Design review: a helical minibinder against a Vibrio double-stranded beta-helix protein

The target is a conserved Vibrio protein containing a double-stranded beta-helix domain, and the sequence here may be one domain of it. The binder is a 94-residue helical minibinder. No structure or binding outcome below comes from an experiment: all are computed, and whether any of these designs really binds is unknown.

Target sequence: MKKMITPCITSLIISSGVYAASSKDLVKSTQSWNGTELPSINLQHPQVTIKEITIAPGERLPVHLHPVINAGILLEGKLRVYSEDRQKVLQLEAGTEHNNLIEMVNQYHYGVNNGSQPAKIVVFYISEKDGTVTKLKH

Starting design: MTAEEFAKELIGYIEDFKNKKYPSEYKLETLRKLVKTAADNGFAGDEEAAQELLKFFKIGLRKGLADESAEVVENIYKEAGKPEELQKFLDLLI

Folding the sequences together gives this model.
Amino acid sequence: MKKMITPCITSLIISSGVYAASSKDLVKSTQSWNGTELPSINLQHPQVTIKEITIAPGERLPVHLHPVINAGILLEGKLRVYSEDRQKVLQLEAGTEHNNLIEMVNQYHYGVNNGSQPAKIVVFYISEKDGTVTKLKH
Amino acid sequence: MTAEEFAKELIGYIEDFKNKKYPSEYKLETLRKLVKTAADNGFAGDEEAAQELLKFFKIGLRKGLADESAEVVENIYKEAGKPEELQKFLDLLI
Repeated sequence: MKKMITPCITSLIISSGVYAASSKDLVKSTQSWNGTELPSINLQHPQVTIKEITIAPGERLPVHLHPVINAGILLEGKLRVYSEDRQKVLQLEAGTEHNNLIEMVNQYHYGVNNGSQPAKIVVFYISEKDGTVTKLKH
Repeated sequence: MTAEEFAKELIGYIEDFKNKKYPSEYKLETLRKLVKTAADNGFAGDEEAAQELLKFFKIGLRKGLADESAEVVENIYKEAGKPEELQKFLDLLI
């Protein structure tokens, strides 16, 4: 004589992970990309500058240094950064994990757009109010 | 003279000296004249003047003369007696 029907409990699993805040460090370091330690900072009147820089295909920037801590994120294109002596090289590529840098401080360097598209980079500088953020080399 | 006319003359000068077409004495005298002309025309001035100078500088960048063009810009501010004002120009670029 017929059948006990076991009720089948269908569990609906609702994943909430898609709706939760999340974060990821793109970079976290006490060093610039070339391995040099970042300097201590002591600012009396701090100023933050966020600069968007666009570099045309094949354009090479002049040799310069920054006397302040600065970091950047490449939004578009490609950008290759060289130490002045060309012994250290960093290739940045937008849309990849290699889209960011903690730039050299007080060390001469230059960038080249080695791509075929405009390179667009956003750079954050932390300085004294009205302080110098870039120095050219002669 | 206009900033564009100055830029054309200065780029030609820089290319000639990079290619070693002139004696060093002529190079120095010509550079001093160009830098003085730029300073006398107010190219080391306010933000509008810095924008005009940036047009020249970008021509130098595209011609592969970035360091040479940067040296000239720096000297223009020095000749004008305004070496501290160079930061206004640099803020437009890097």

The starting design sits on a site built mostly from target loops: one running from Pro57 to His66, and the C-terminal stretch from Thr132 to His138. Strand residues such as Lys51 lie alongside. Three binder helices and the chain end make the contacts. On helix 3, Phe57 meets target Pro62 and Leu61 meets target Glu59. On helix 4, Ala66 and Ala70 rest against target Pro62, Ala70 also reaches target Leu136, and Glu71 lies against target His138. Asp67 pairs its charge with target Arg60, and its side chain hydrogen-bonds the backbone of target Val63. On helix 5, Gln87 meets target Thr132, Leu90 meets target Leu136, and the backbone of Asp91 hydrogen-bonds target Lys51. At the chain end, Ile94 packs among target Leu61, His64 and Thr134, with a backbone hydrogen bond to Thr134. Each candidate below changes one or two residues of the reference, meaning the best design so far.

The first candidate carries two helix 4 swaps, Ala66 to Glu and Asp67 to Glu. In the reference, Ala66 packs against target Pro62, while Asp67 holds the salt bridge to target Arg60 and the hydrogen bond to Val63. Given both swaps, the variant is expected to fall far short of the reference in binding the target. Its predicted placement is too uncertain to read new contacts. A likely reason is size: both side chains grow, and one brings a charge to a spot beside proline. The starting design stays the reference.

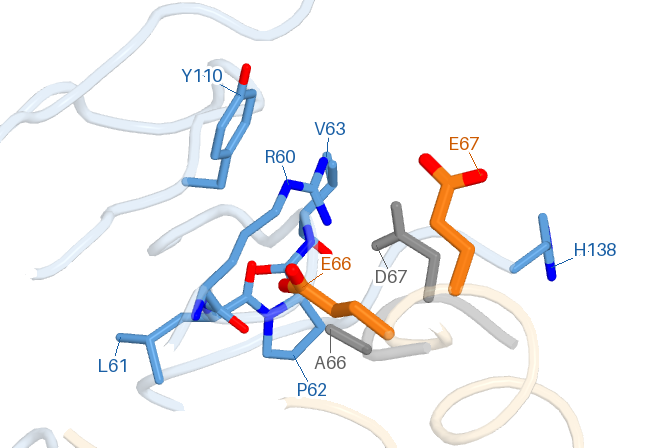
Ala66 to Glu and Asp67 to Glu near target Arg60, Pro62 and Val63, with the old side chains gray, the new ones orange, the target blue, and the variant laid onto the earlier design's pose. Dashes in these pictures mark polar contacts in a single prediction; some don't hold up in repeat predictions, and the text doesn't count them.

The next candidate pairs Glu71 to Gln on helix 4 with Leu90 to Tyr on helix 5. Glu71 lies against target His138, and Leu90 against target Leu136. With these swaps, the binder appears, by prediction, to bind the target much less tightly. No reliable contacts emerge for either new residue. Losing a negative charge near His138 and placing a bulky aromatic ring by Leu136 could each contribute, but the pair cannot be separated. The reference is unchanged.

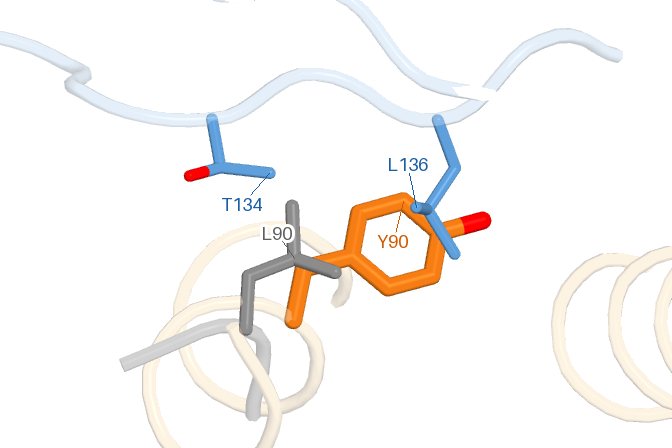
Leu90 to Tyr beside target Thr134 and Leu136.

Here a single swap, Leu90 to Ile, alters the same helix 5 position, where leucine packs against target Leu136. The variant's predicted affinity probably stays about level with the reference. Ile90 keeps Leu136 and adds target Thr134, while Ala70 loses its contacts with target Pro62 and Leu136. Gain and loss may roughly cancel, since both leucine and isoleucine offer a greasy surface of similar size. The swap is not carried forward.

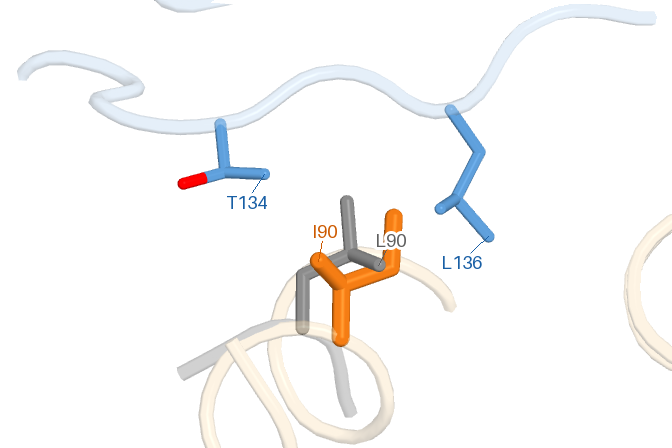
Leu90 to Ile beside target Thr134 and Leu136.

Another candidate combines Ala66 to Leu on helix 4 with Gln87 to His on helix 5. Ala66 touches target Pro62, and Gln87 touches target Thr132. When both swaps are applied, contact with the target is predicted to weaken greatly. The model settles on no dependable arrangement for the new side chains. Leucine is much larger than alanine, so crowding near Pro62 is one plausible cause, though the histidine may share the blame. The starting design remains the reference.

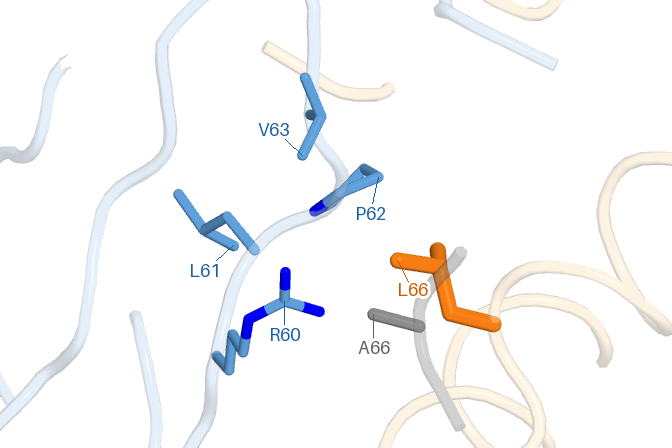
Ala66 to Leu near target Arg60, Leu61, Pro62 and Val63.

Now Leu61 on helix 3 becomes Met, and Glu74 on helix 4 becomes Val. Leu61 packs against target Glu59, whereas Glu74 only grazes target His138. Set against the reference, this variant is judged better in predicted binding. Met61 now reaches target Glu59, Arg60 and Leu61, with a backbone-to-backbone hydrogen bond to Arg60, and Val74 packs on target Leu136 and His138. Binder Arg62 also gains a salt bridge with target Glu59, while Ile94 loses its backbone bond to Thr134. Replacing a charge with a nonpolar side chain near Leu136 plausibly helps, but the two swaps are not separated. Both are carried forward in the new reference.

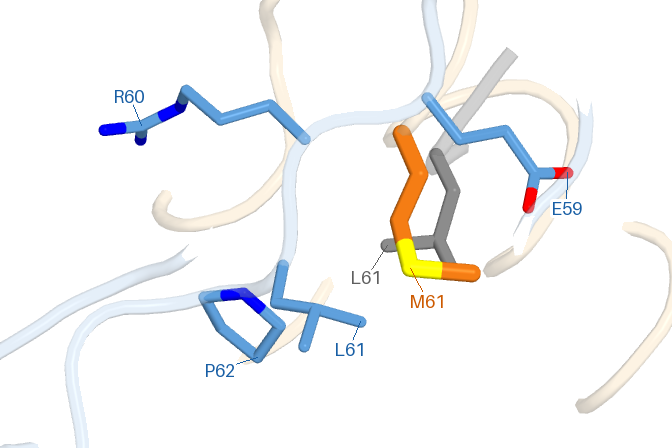
Leu61 to Met near target Glu59, Arg60, Leu61 and Pro62.

Leu90 to Ile returns as a single swap, this time on the new reference, where Leu90 still packs on target Leu136. The predicted verdict on this variant: stabilizing for binding. Ile90 again touches both Thr134 and Leu136 of the target. Around it, the Gln87 side chain gains a hydrogen bond to the backbone of Thr134, and Ile94 recovers its backbone bond there; Asp91 trades a salt bridge with target Lys51 for a backbone hydrogen bond. The same swap made little difference before, so its value seems to depend on the surrounding residues. Ile90 joins the reference.

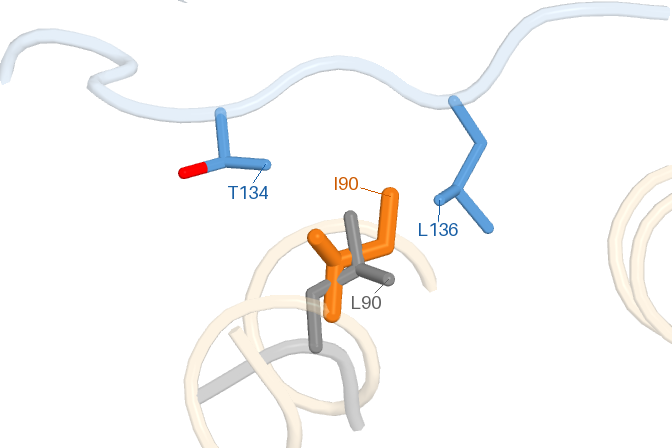
Leu90 to Ile beside target Thr134 and Leu136, in the design already carrying Met61 and Val74.

The following candidate changes Arg62 to Asn on helix 3 and Asp91 to Val on helix 5. Arg62 packs on target Glu59 and forms a salt bridge with it; Asp91 contributes a backbone hydrogen bond to target Lys51. Given these swaps, the variant is expected to fall far short of the reference in binding the target. Its contacts cannot be read with confidence. Asparagine has no charge to pair with Glu59, and valine removes a negative charge near Lys51, so either change may hurt. The reference stands.

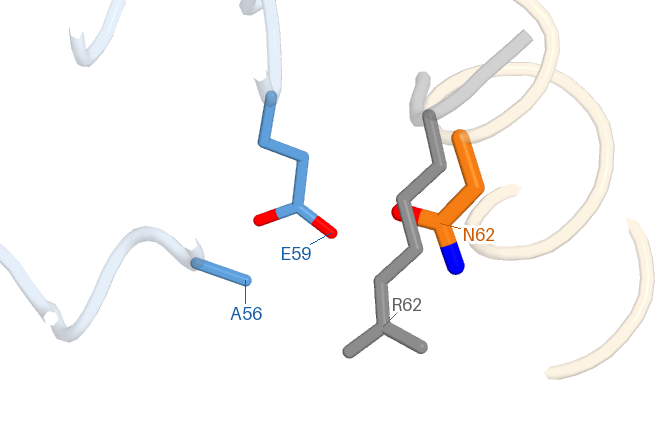
Arg62 to Asn near target Ala56 and Glu59, with the variant laid onto the earlier design's pose.

Phe57 to Asn on helix 3 and Ala66 to Gly on helix 4 come together next. Both original residues pack against target Pro62. With the two swaps, the binder appears in the prediction to bind the target much less tightly. Neither replacement has a trustworthy modelled position. Both swaps remove nonpolar surface that faces a proline, which is a reasonable explanation for the pair but not for either alone. Nothing is carried forward.

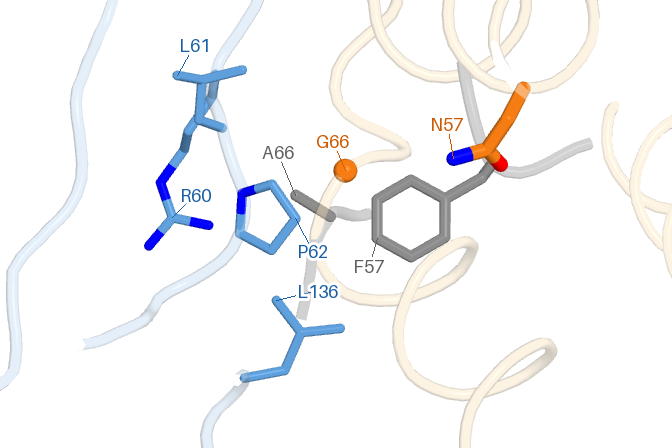
Phe57 to Asn and Ala66 to Gly near target Arg60, Leu61, Pro62 and Leu136.

On helix 4, Asp67 to Arg is now paired with Ala70 to Ile. Asp67 provides the salt bridge to target Arg60 and a side-chain hydrogen bond to the backbone of Val63, while Ala70 makes only light contact with target Pro62 and Leu136. The variant's predicted affinity probably sinks far below the reference. The complex is not modelled clearly enough to show replacement contacts. Arginine would set positive charge against Arg60, a likely source of repulsion, though the larger Ile70 could also matter. The reference is kept.

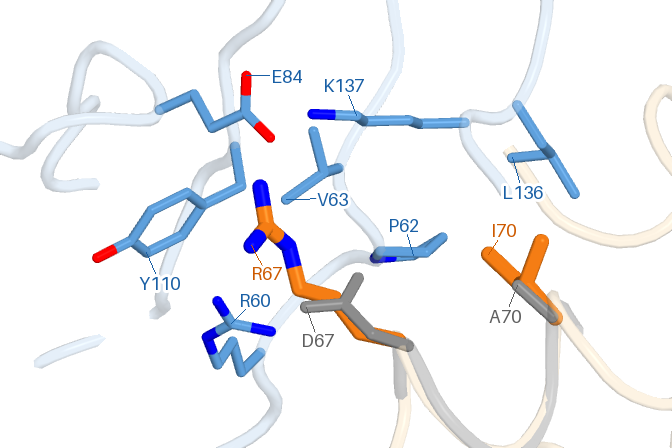
Asp67 to Arg and Ala70 to Ile near target Arg60, Pro62, Val63 and Leu136, with the variant laid onto the earlier design's pose.

This candidate swaps Arg62 to Ile on helix 3 and Asn75 to Asp on helix 4. Arg62 packs on target Glu59 and pairs with its charge; Asn75 has no steady target contact. When both swaps are applied, contact with the target is predicted to strengthen greatly. Ile62 still packs on Glu59 but gives up the salt bridge, and Asp75 remains without a steady contact. Elsewhere, Ala70 settles on target Pro62 and Glu71 on target His138, while Phe57 leaves Pro62. A nonpolar side chain may suit position 62 better than a charged one, but the separate share of Asp75 is unknown. Both swaps enter the reference.

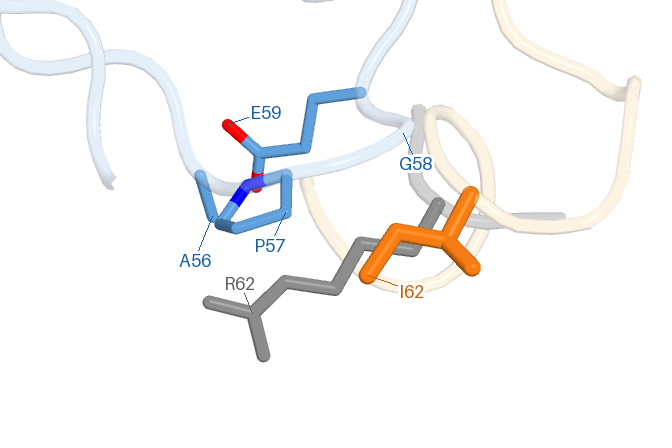
Arg62 to Ile near target Ala56, Pro57, Gly58 and Glu59.

Position 62 changes again, alone: Ile62 to Tyr. The isoleucine packs on target Glu59. Compared with the reference, the variant is judged far worse in predicted binding. Tyr62 makes only glancing contact with target Pro57, Gly58 and Glu59. Binder Lys58 gains a salt bridge with Glu59, but Ala70 loses Pro62 and Val74 loses Leu136. The larger aromatic side chain probably fits this spot poorly and disturbs the packing on helix 4. Ile62 stays.

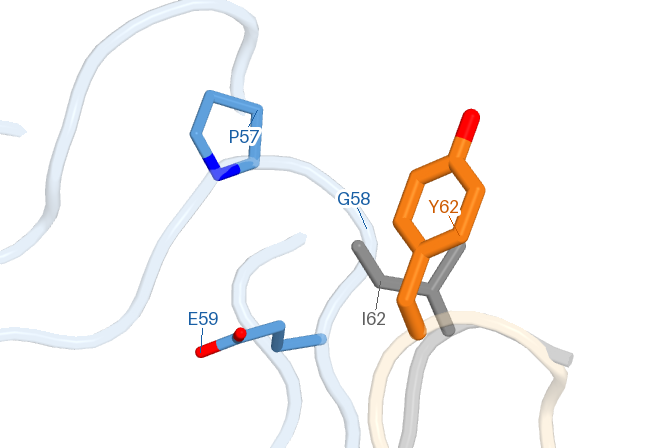
Ile62 to Tyr near target Pro57, Gly58 and Glu59.

Two swaps follow, Met61 to Glu on helix 3 and Leu93 to Tyr on helix 5. Met61 packs on target Glu59, Arg60 and Leu61 and shares a backbone-to-backbone hydrogen bond with Arg60; Leu93 packs on target Pro62. The predicted verdict on this variant: strongly destabilizing for binding. No firm set of new contacts can be drawn from the model. A glutamate at 61 would bring negative charge close to target Glu59, a likely penalty, although the tyrosine's part is not isolated. The reference does not move.

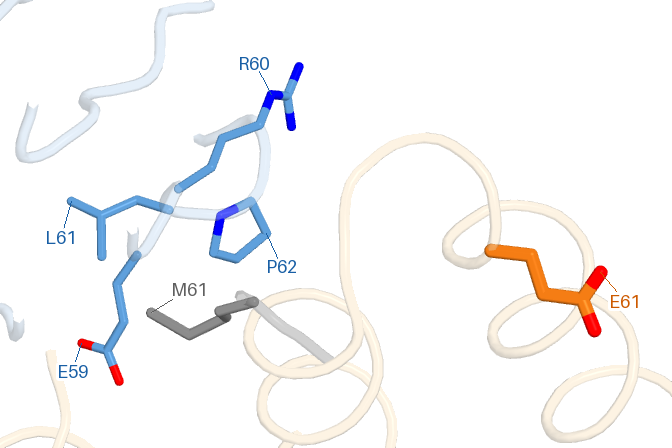
Met61 to Glu near target Glu59, Arg60, Leu61 and Pro62, with the variant laid onto the earlier design's pose.

Ala66 to Leu is tried again, now with Glu71 to Ala, both on helix 4. Ala66 packs on target Pro62 and Glu71 on target His138. Given these swaps, the variant is expected to fall far short of the reference in binding the target. Leu66 does spread over target Arg60, Leu61 and Pro62, and Asp75 picks up His138 through packing and a hydrogen bond. But Ala71 scarcely reaches His138, and Met61 loses Glu59, Arg60 and its backbone bond. The bulkier leucine may displace Met61, at a cost its own contacts do not repay. The reference holds.

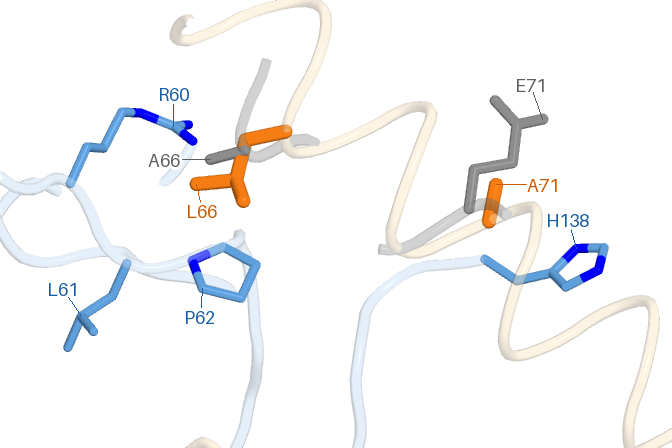
Ala66 to Leu and Glu71 to Ala near target Arg60, Leu61, Pro62 and His138.

Next comes a single helix 5 swap, Asp91 to Glu. Asp91 hydrogen-bonds target Lys51 through its backbone. With Glu91, the binder appears, by prediction, to bind the target much less tightly. The backbone bond to Lys51 survives, and Phe57 regains target Pro62, but Ala70 and Leu93 lose Pro62 and Ile94 loses its own backbone bond to Lys51. Charge is conserved, so the longer side chain is the likelier problem. Asp91 is retained.

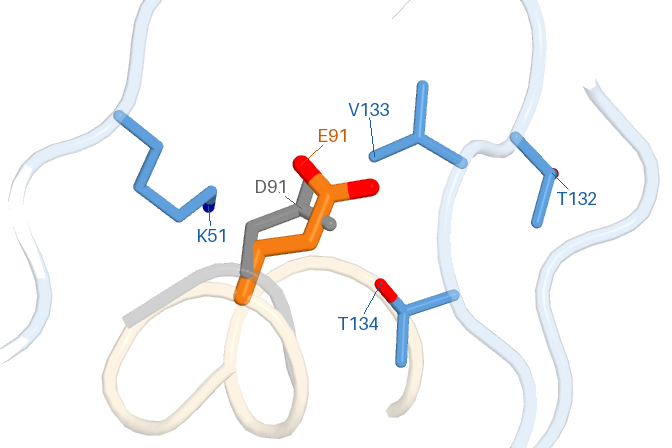
Asp91 to Glu near target Lys51, Thr132, Val133 and Thr134.

Lys58 to Arg, on helix 3, is also tested alone. The lysine lightly brushes target Thr54 and Glu59. The variant's predicted affinity probably sinks far below the reference. Yet Arg58 gains a salt bridge with Glu59 and a side-chain hydrogen bond to the backbone of Thr54; Phe57 regains Pro62, and Asp75 hydrogen-bonds His138. Only Ala70's contact with Pro62 is lost. The contacts do not explain so large a drop. Lys58 remains in the reference.

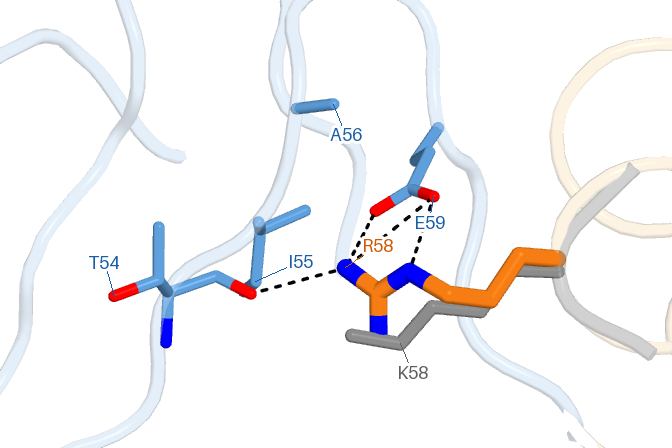
Lys58 to Arg near target Thr54, Ile55, Ala56 and Glu59.

Met61 to Gln on helix 3 is combined with Asp67 to Met on helix 4. Met61 covers target Glu59, Arg60 and Leu61 and bonds to Arg60 through the backbone, while Asp67 supplies the salt bridge to Arg60 and the hydrogen bond to Val63. When both swaps are applied, contact with the target is predicted to weaken greatly. The modelled pose is too unsure to assign new contacts. Methionine at 67 cannot replace aspartate's charge opposite Arg60, a probable loss, though Gln61 may add to it. The reference is unaltered.

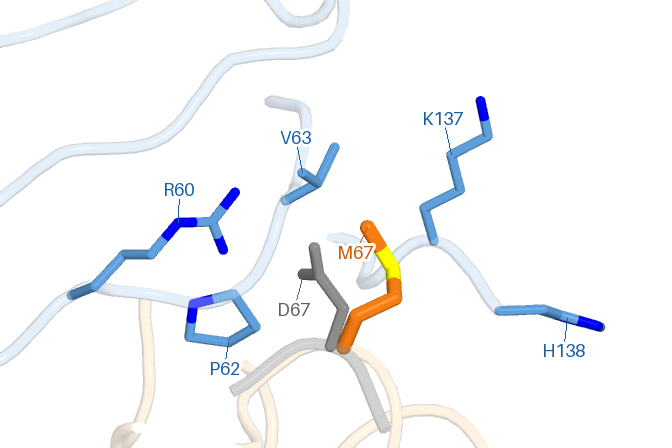
Asp67 to Met near target Arg60, Pro62 and Val63, with the variant laid onto the earlier design's pose.

A single swap, Ile90 to Phe, revisits helix 5. Ile90 packs on target Thr134 and Leu136. Measured only by prediction against the reference, the variant's binding is judged far worse. No stable picture of Phe90's contacts emerges. Phenylalanine is nonpolar too, so its larger aromatic ring, rather than polarity, is the likely difficulty. Ile90 stays.

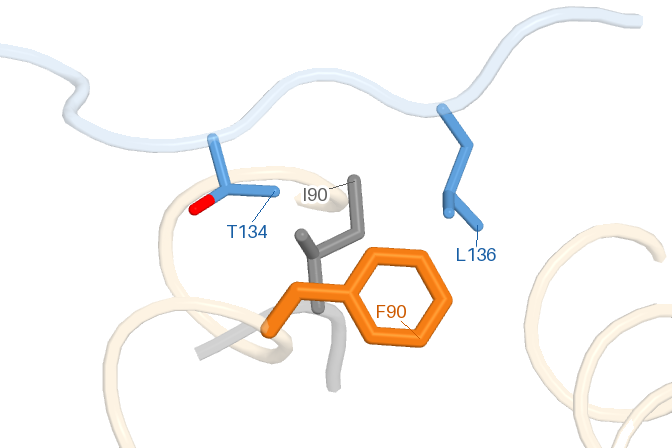
Ile90 to Phe beside target Thr134 and Leu136, with the variant laid onto the earlier design's pose.

The overall best is therefore the design with Met61, Ile62, Val74, Asp75 and Ile90, predicted to bind far better than the starting design.

Final design: MTAEEFAKELIGYIEDFKNKKYPSEYKLETLRKLVKTAADNGFAGDEEAAQELLKFFKIGMIKGLADESAEVVVDIYKEAGKPEELQKFIDLLI

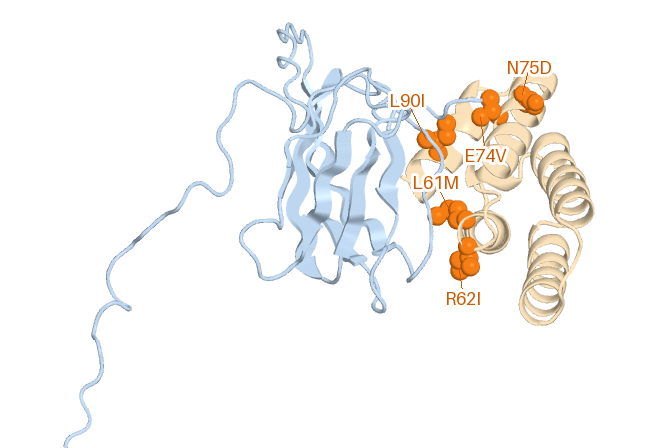
The whole final complex, with the target pale blue, the binder pale orange, and the side chains that differ from the start shown as orange spheres.

For this target, the predictions favor a compact, mostly nonpolar contact surface anchored by a few polar groups. Binder position 90 is the clearest case: isoleucine suits target Thr134 and Leu136, phenylalanine alone is much worse, and tyrosine fails in a pair. Position 62 favors isoleucine beside target Glu59; tyrosine alone is much worse, while the gain from replacing arginine came together with Asp75. Position 91 favors aspartate, since even glutamate alone costs a great deal, and position 58 favors lysine over arginine for reasons the contacts leave open.

Other lessons rest on paired swaps and are less certain. Position 61 seems to want methionine against target Glu59, Arg60 and Leu61, with glutamate and glutamine best avoided. Position 67 seems to want aspartate for target Arg60 and Val63: glutamate, arginine and methionine all appear in much weaker candidates. Alanine looks right at 66 beside target Pro62, where glycine, leucine and glutamate all accompany large losses, and small alanine is also the safer choice at 70. Keeping Glu71 near target His138, Val74 against Leu136 and His138, Gln87 at Thr132 and Thr134, and Leu93 on Pro62 is prudent. So is preserving the chain end, where Ile94 packs on Leu61, His64 and Thr134 and makes backbone bonds to Lys51, Tyr125 and Thr134. Above all, the predictions advise against adding bulk or misplaced charge here, and against judging a swap by its new contacts alone.